# Reading the interface between a minibinder and a phosphatase

The starting design is an 89-residue minibinder that rests its first helix and fourth strand against a helix and nearby residues of its target, a tyrosine-specific protein phosphatase domain-containing protein from *Pseudoalteromonas luteoviolacea*. All structures and outcomes here are model predictions, not experimental results.

Starting design: MSKEVSVSNEKYSLSAKLDGNKISLSMKEKSGFSFSKSFDVTAEEAEEDKELLSLGFAAQAKGNGADEDIVAKIEKDLFDILAEALKNA

Target: MTLHNLKESDLPFCFFQVINEKLIVGGQPTEQDLMVLKSHGVMRVVNCIPDYEQKWNEQAIVSQLGMEYLSIGFDRISGITIANAKTLIATLKTCSDQPTFLHCLTGNRIGILIAVYHYFLLRKPEKDAMSEGVFWGMRDKAAFMNIVEESIQ

The two are predicted to dock like this:
């Protein structure tokens, strides 16, 4: 069973992007979205929405479906840091054993952190880091560009 | 080709075990909480990634209910015992 068989019609209520055979990134799922993800082989949910932002007991539903749940919240604005980009990647390194759904509210926050990681820690050209961030769900390109421009000063 | 390194204090204990192409990390709080994770990685991959593996383990432990004050301290200790386990691996 592979995550590459997942289609947009399977998850009509949230953004998602299949990153590889064991990783999907996206926005906040509904309970129905979680059931679909489980049926496609997802065994772990990593929720990057901070507790103060969370609007439902996602952990209870994820656990009832027999999936592992991890909560690693990043604030929408202050959580966009090089340190948190590193933490995100480190978490993913320890999640390679099972198919994982990684999400924030819309996918944007994760996408920005991926762009930050590629630019500052992998030292990729700005355009390549931007492209990778967009692939993971970054929508706010200006937020990323502001971070890059400030680092040059 | 098995090596295990542990550290212990009044609040918690940690271990790192390297056994072939498998690394096992574990923690236990004196309160009773415990968390363990195994990874299929070679010693060479672990040497390259030991900082990220230590950080990722700590992040997962926090997400599974580890005491935040302890989590803040174990990342360095995990890095140190993992680095020690990888010597002569």
């Amino acid at each position: 069973m592979t995550l590459h068989n997942l289609k947009e019609s399977d998850l009509p209520f949230c953004f998602f992007q299949v990153i590889n055979e064991k990783l999907i990134v996206g926005g906040q799922p509904t309970e129905q979205d979680l059931m679909v993800l489980k049926s496609h082989g997802v065994m772990r949910v990593v929720n990057c929405i901070p507790d103060y932002e969370q609007k439902w007991n996602e952990q209870a539903i994820v656990s009832q479906l027999g999936m592992e749940y991890l909560s690693i919240g990043f604030d929408r604005i202050s959580g966009i840091t090089i340190a948190n980009a590193k933490t995100l990647i480190a978490t993913l390194k320890t999640c390679s054993d099972q198919p994982t759904f990684l999400h924030c509210l819309t996918g944007n926050r994760i996408g920005i952190l991926i762009a930050v990681y590629h630019y500052f820690l992998l030292r990729k050209p700005e355009k390549d880091a931007m492209s990778e961030g967009v692939f993971w769900g970054m929508r706010d390109k200006a937020a990323f560009m502001n971070i890059v421009e400030e680092s040059i000063q | 080709m098995s090596k295990e390194v542990s550290v212990s204090n009044e609040k918690y204990s940690l271990s790192a075990k390297l056994d072939g192409n498998k690394i096992s990390l574990s923690m236990k709080e004196k309160s009773g909480f415990s968390f363990s994770k195994s990874f299929d990685v070679t010693a060479e991959e672990a040497e390259e990634d030991k900082e990220l593996l230590s950080l990722g383990f700590a992040a997962q432990a926090k997400g599974n209910g580890a005491d935040e004050d302890i989590v803040a301290k174990i990342e360095k200790d995990l890095f140190d015992i993992l680095a020690e386990a990888l010597k002569n691996a």

Each mutation is made in the binder and judged against the running best, initially the starting design.

## Trial 1

What happens to binding with p.Leu55Lys?

Result: Predicted binding gets much weaker. On the binder's helix, Leu55 lies against target Lys86, Thr87 and Ala90, whereas the variant cannot be placed reliably. Lysine probably disrupts nonpolar packing and brings a like charge near Lys86.

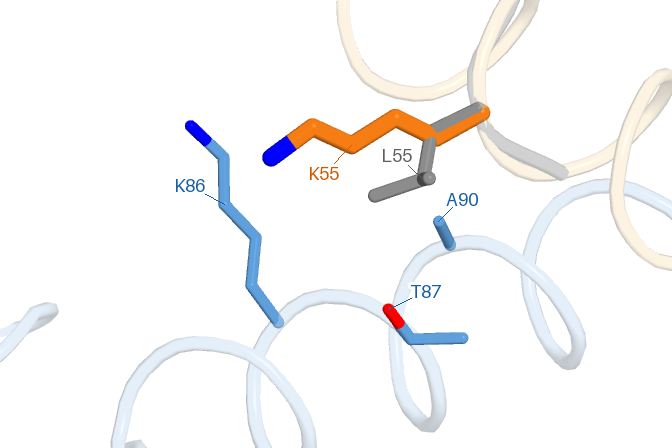
The p.Leu55Lys variant overlaid on the earlier pose, with the old side chain gray, the new one orange, and target Lys86, Thr87 and Ala90 blue. Here and below, any dashes link polar atoms that lie close in one sampled model; the discussion ignores those that don't recur across predictions.

## Trial 2

Does p.Asp49Leu reduce binding to the target?

Result: Yes, predicted binding drops sharply. The binder's helical Asp49 touches target Lys93 and forms a salt bridge with it. Leucine cannot pair charges, which may explain why no dependable pose emerges.

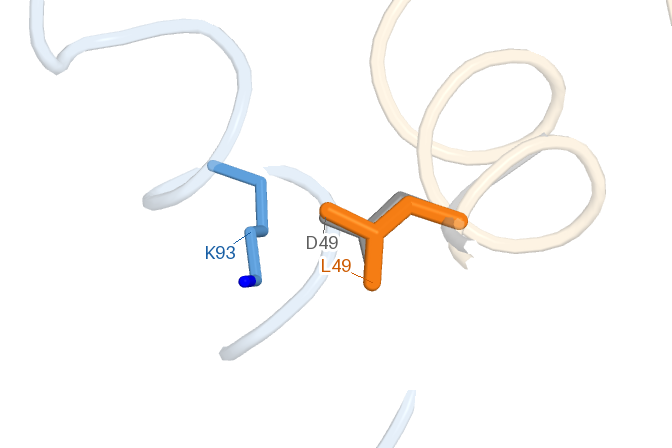
The p.Asp49Leu variant overlaid on the earlier pose, beside target Lys93.

## Trial 3

How does p.Gln60Asn affect complex formation?

Result: Complex formation is predicted to be disfavoured. From the binder's helix, Gln60 contacts target Leu70 and hydrogen-bonds to Thr94, including its backbone. Asparagine keeps the amide but may be too short to reach, and the variant's placement is uncertain.

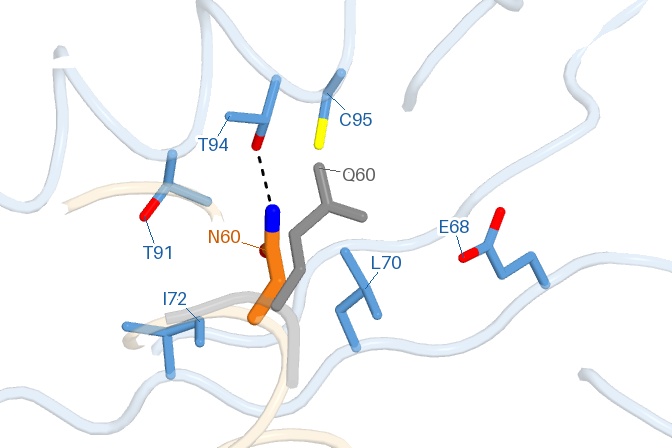
The p.Gln60Asn site with target Leu70, Thr91 and Thr94.

## Trial 4

Is the p.Asp49Phe variant predicted to bind more strongly?

Result: No, it is predicted to bind far more weakly. No reliable pose is found, and an aromatic ring apparently cannot replace the salt bridge to target Lys93.

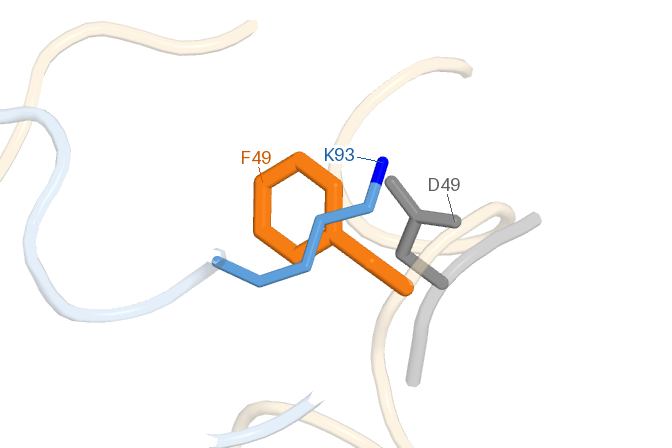
The p.Asp49Phe variant superimposed on the earlier pose, near target Lys93.

## Trial 5

What does p.Leu52Pro do to binding?

Result: It greatly weakens predicted binding. Binder Leu52 nestles among target Lys86, Ala90 and Lys93, while the variant has no settled position. Proline lacks leucine's reach and a backbone amide hydrogen, so it may compromise both packing and the binder's helix.

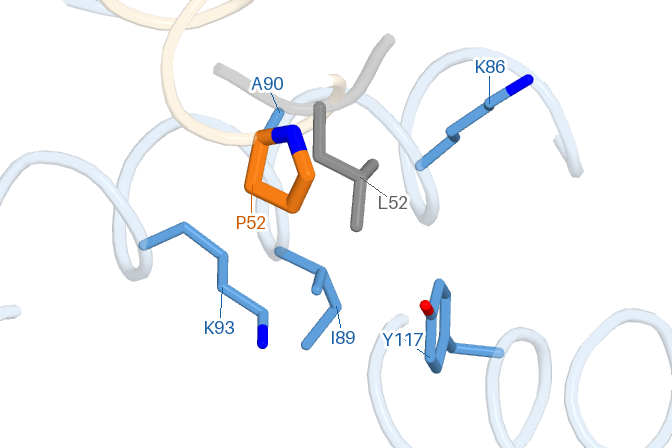
The p.Leu52Pro variant overlaid on the earlier pose, with target Lys86, Ala90 and Lys93.

## Trial 6

Does binding rise after p.Gly63Arg?

Result: No, modelled binding falls steeply. Gly63, in the binder's helix, only grazes target Tyr69 and Ser71. The variant's docking is unresolved, perhaps because a long, charged side chain does not fit there.

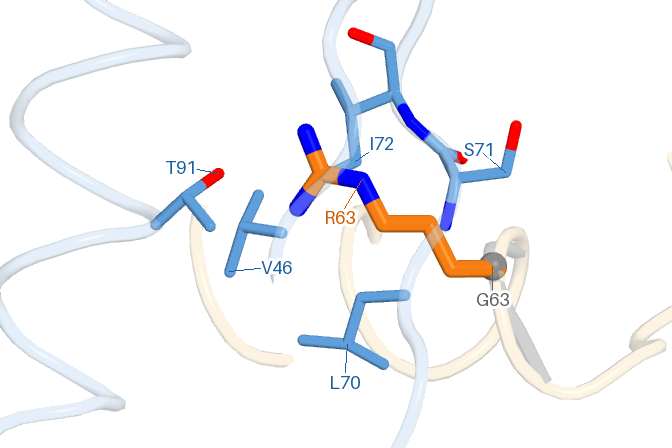
The p.Gly63Arg variant superimposed on the earlier pose, with target Leu70, Ser71 and Ile72.

## Trial 7

What happens to binding if we go with p.Leu52Gln?

Result: Predicted binding gets much weaker. Leucine's contacts with target Lys86, Ala90 and Lys93 give way to an uncertain pose. A polar amide probably suits alanine's methyl group and the lysines' hydrocarbon stems poorly.

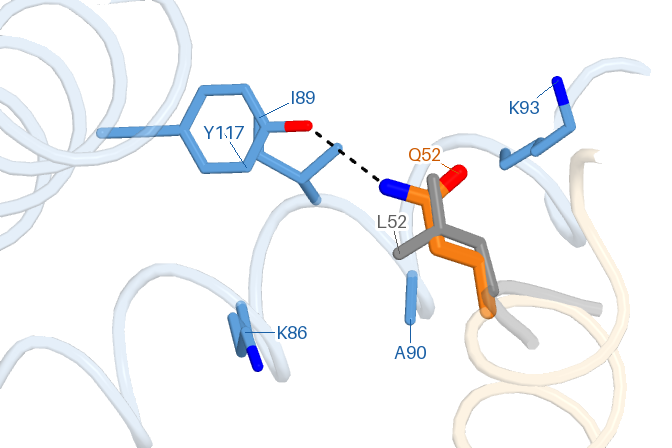
The p.Leu52Gln site with target Lys86, Ala90 and Lys93.

## Trial 8

Does p.Gly63Lys reduce binding to the target?

Result: Yes, it greatly reduces computed binding. Glycine skims target Tyr69 and Ser71, but lysine, like arginine, yields no trustworthy arrangement. Either length or positive charge could be responsible.

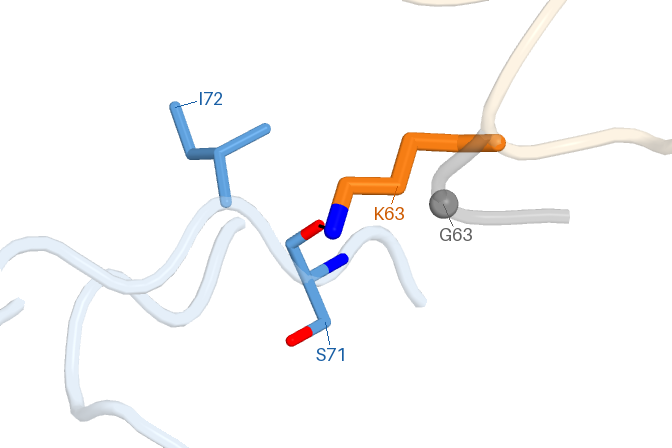
The p.Gly63Lys site beside target Ser71 and Ile72.

## Trial 9

What outcome does p.Gly56Trp have for complex formation?

Result: Complex formation is predicted to be strongly disfavoured. Binder Gly56 lightly brushes target Ala90, Thr91 and Thr94 where the helices meet. The variant cannot be positioned reliably, and its bulky indole may force them apart.

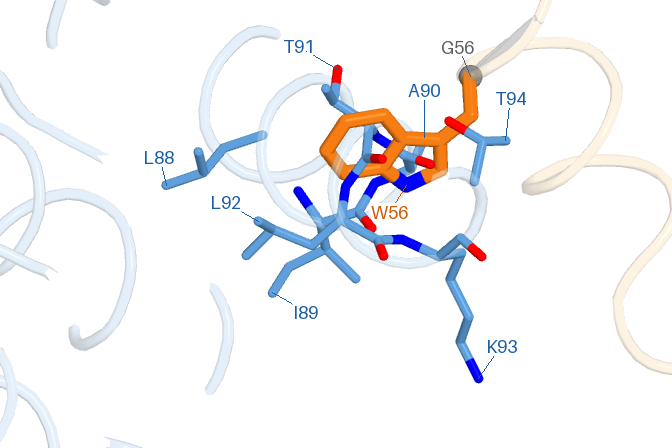
The p.Gly56Trp variant overlaid on the earlier pose, with target Ala90, Thr91 and Thr94.

## Trial 10

Is the p.Gly56Phe variant predicted to bind more strongly?

Result: No, it is expected to bind far more weakly. Its pose is also uncertain, suggesting that even a smaller ring overfills the space glycine leaves beside target Ala90, Thr91 and Thr94.

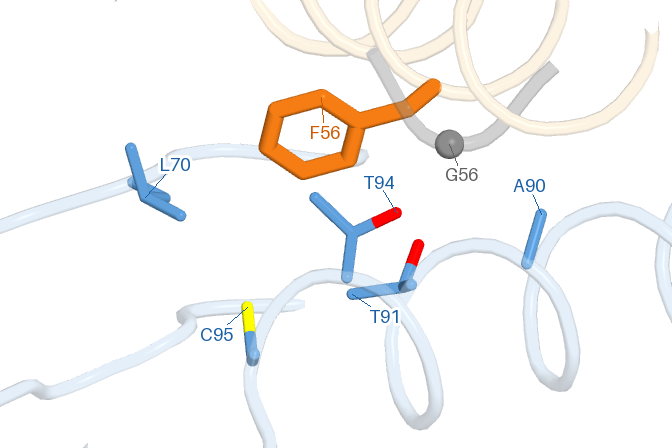
The p.Gly56Phe site with target Ala90, Thr91 and Thr94.

## Trial 11

What does p.Gly56Asp do to binding?

Result: It severely weakens modelled binding. Aspartate is smaller than either aromatic residue, yet still gives no clear pose. The target helix seems to leave little room here, and burying a charge may add a penalty.

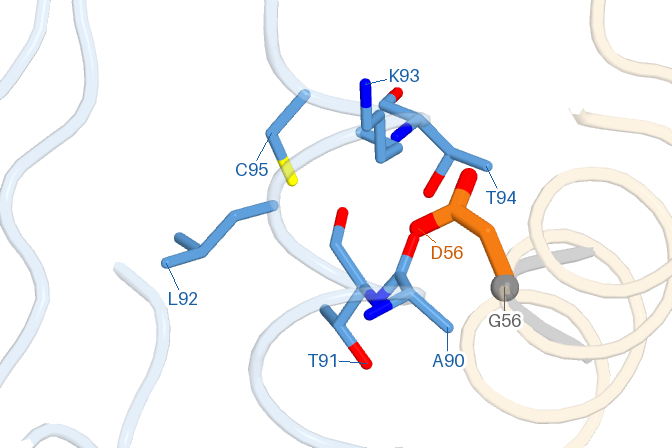
The p.Gly56Asp variant superimposed on the earlier pose, with target Ala90, Thr91 and Thr94.

## Trial 12

Does binding rise after p.Lys37Ile?

Result: Yes, predicted binding rises. On the binder's fourth strand, Lys37 forms a salt bridge with target Asp97 but sits near the positively charged Arg44. Isoleucine instead rests against target Thr94, and binder Asp40 gains a backbone hydrogen bond to target Ser96. Reduced repulsion and new packing from a strand-friendly, β-branched residue plausibly outweigh the lost bridge. This variant becomes the running best.

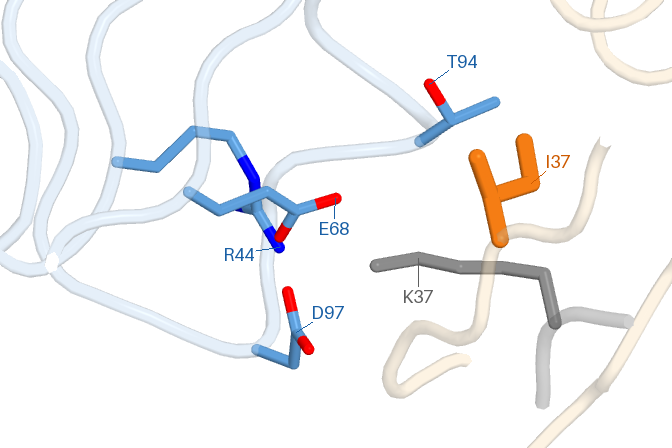
The p.Lys37Ile site with target Arg44, Thr94 and Asp97.

## Trial 13

What happens to binding with p.Asp49His?

Result: Computed binding gets much weaker. The variant has no dependable pose. Like leucine and phenylalanine, histidine lacks the negative charge that pairs with target Lys93, a likely common cause.

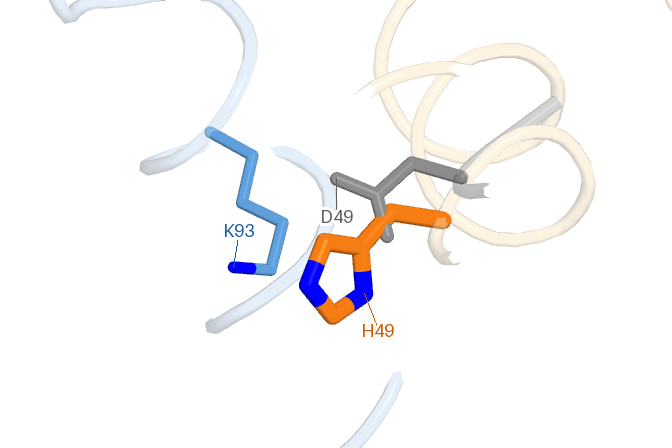
The p.Asp49His site beside target Lys93.

## Trial 14

Does p.Leu52Trp reduce binding to the target?

Result: Yes, it reduces predicted binding. Tryptophan keeps leucine's contacts with target Lys86, Ala90 and Lys93 and adds Ile89, but binder Leu55 loses contact with target Thr87. Retaining hydrophobic packing may explain why it costs less than proline or glutamine, while its bulk may disturb the neighbouring fit.

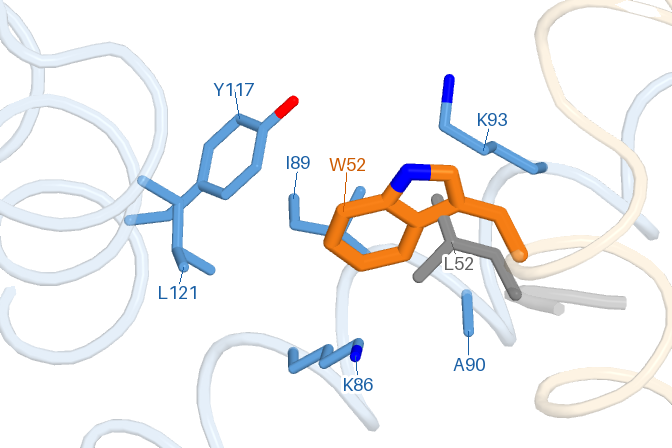
The p.Leu52Trp site with target Lys86, Ile89, Ala90 and Lys93.

## Trial 15

How does p.Phe39Tyr affect complex formation?

Result: Complex formation is predicted to be heavily disfavoured. Phe39, on the binder's fourth strand, leans on target Thr94, whereas the variant's placement is unclear. The added hydroxyl may lack room or a hydrogen-bonding partner.

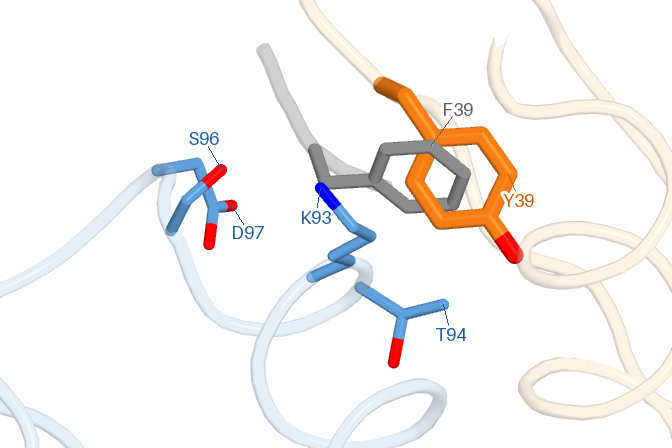
The p.Phe39Tyr site with target Lys93, Thr94, Ser96 and Asp97.

## Trial 16

Is the p.Phe39Met variant predicted to bind more strongly?

Result: Yes, it is predicted to bind more strongly. Methionine touches target Thr94 just as phenylalanine does, so the contacts do not explain the gain. A flexible nonpolar chain may fit more easily than either ring. The mutation joins p.Lys37Ile in the running best.

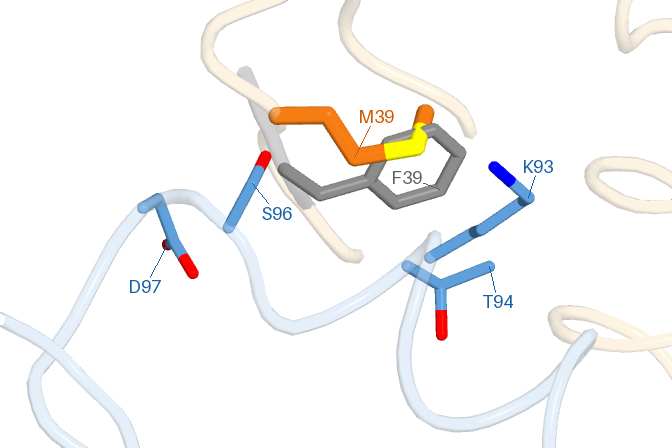
The p.Phe39Met site with target Lys93, Thr94, Ser96 and Asp97.

## Trial 17

What does p.Leu55Ala do to binding?

Result: It greatly weakens predicted binding. In the running best, Leu55 contacts target Lys86 and Ala90. Alanine is probably too short to do so, and no reliable pose results. Together with the lysine variant, this suggests that both size and nonpolar character matter.

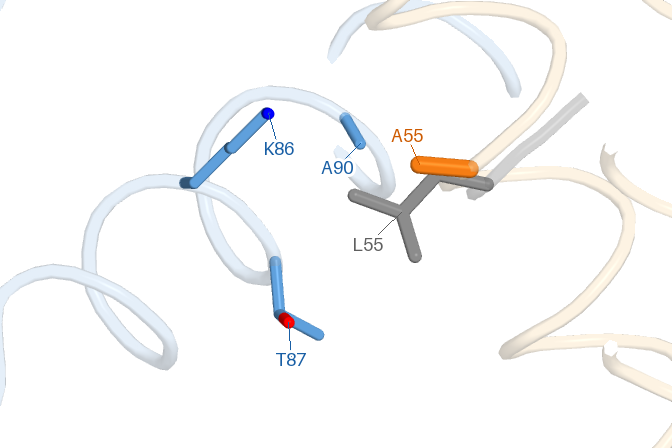
The p.Leu55Ala site with target Lys86, Thr87 and Ala90.

## Trial 18

Does binding rise after p.Ala59Ile?

Result: Yes, modelled binding rises. Ala59, on the binder's helix, scarcely reaches target Ile72, Thr87 and Thr91, while isoleucine settles against Thr87. Binder Phe35, Asp40 and Gln60 lose packing with target Leu70, Asp97 and Thr91, respectively, but filling this space apparently more than compensates. The mutation is kept.

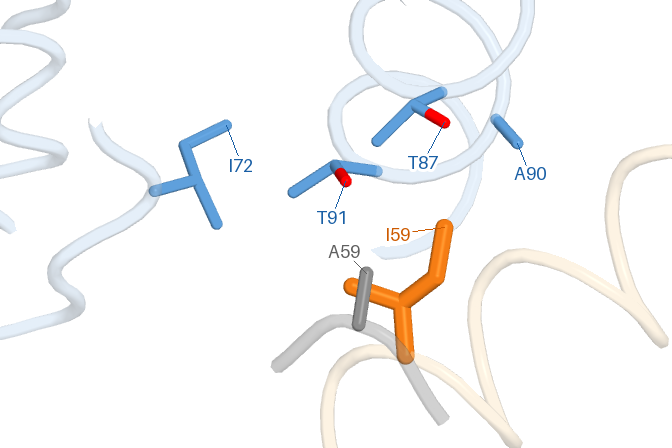
The p.Ala59Ile site with target Ile72, Thr87, Ala90 and Thr91.

## The overall best and what the target wants

The overall best carries p.Lys37Ile, p.Phe39Met and p.Ala59Ile. It is predicted to bind far better than the starting design, with a confidently modelled interface.

Final design: MSKEVSVSNEKYSLSAKLDGNKISLSMKEKSGFSFSISMDVTAEEAEEDKELLSLGFAIQAKGNGADEDIVAKIEKDLFDILAEALKNA

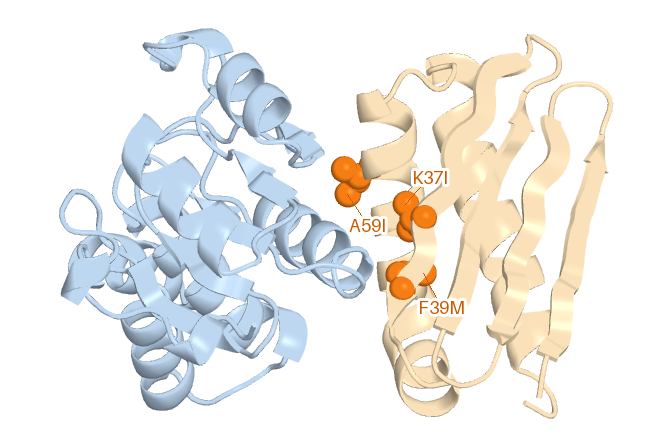
The final complex, with the target pale blue, the binder pale orange, and the changed side chains Ile37, Met39 and Ile59 as orange spheres.

The predictions favour nonpolar side chains of moderate size along the target helix: binder Leu52 and Leu55 around target Lys86 and Ala90, binder Ile59 against target Thr87, and binder Ile37 and Met39 against target Thr94.

They also favour a negative charge at binder position 49 for target Lys93, and glutamine's reach at position 60 for hydrogen bonding to target Thr94. In the final design, binder Glu51 and Asp40 form salt bridges with target Lys86 and Lys22, respectively, and binder Leu53 touches target Lys93, though no trial tests these positions.

On the binder, the predictions favour keeping glycine at 56 and 63 over the bulky or charged replacements tried. They argue against lysine at 37, tyrosine at 39, lysine or alanine at 55, and proline, a polar amide or an oversized ring at 52.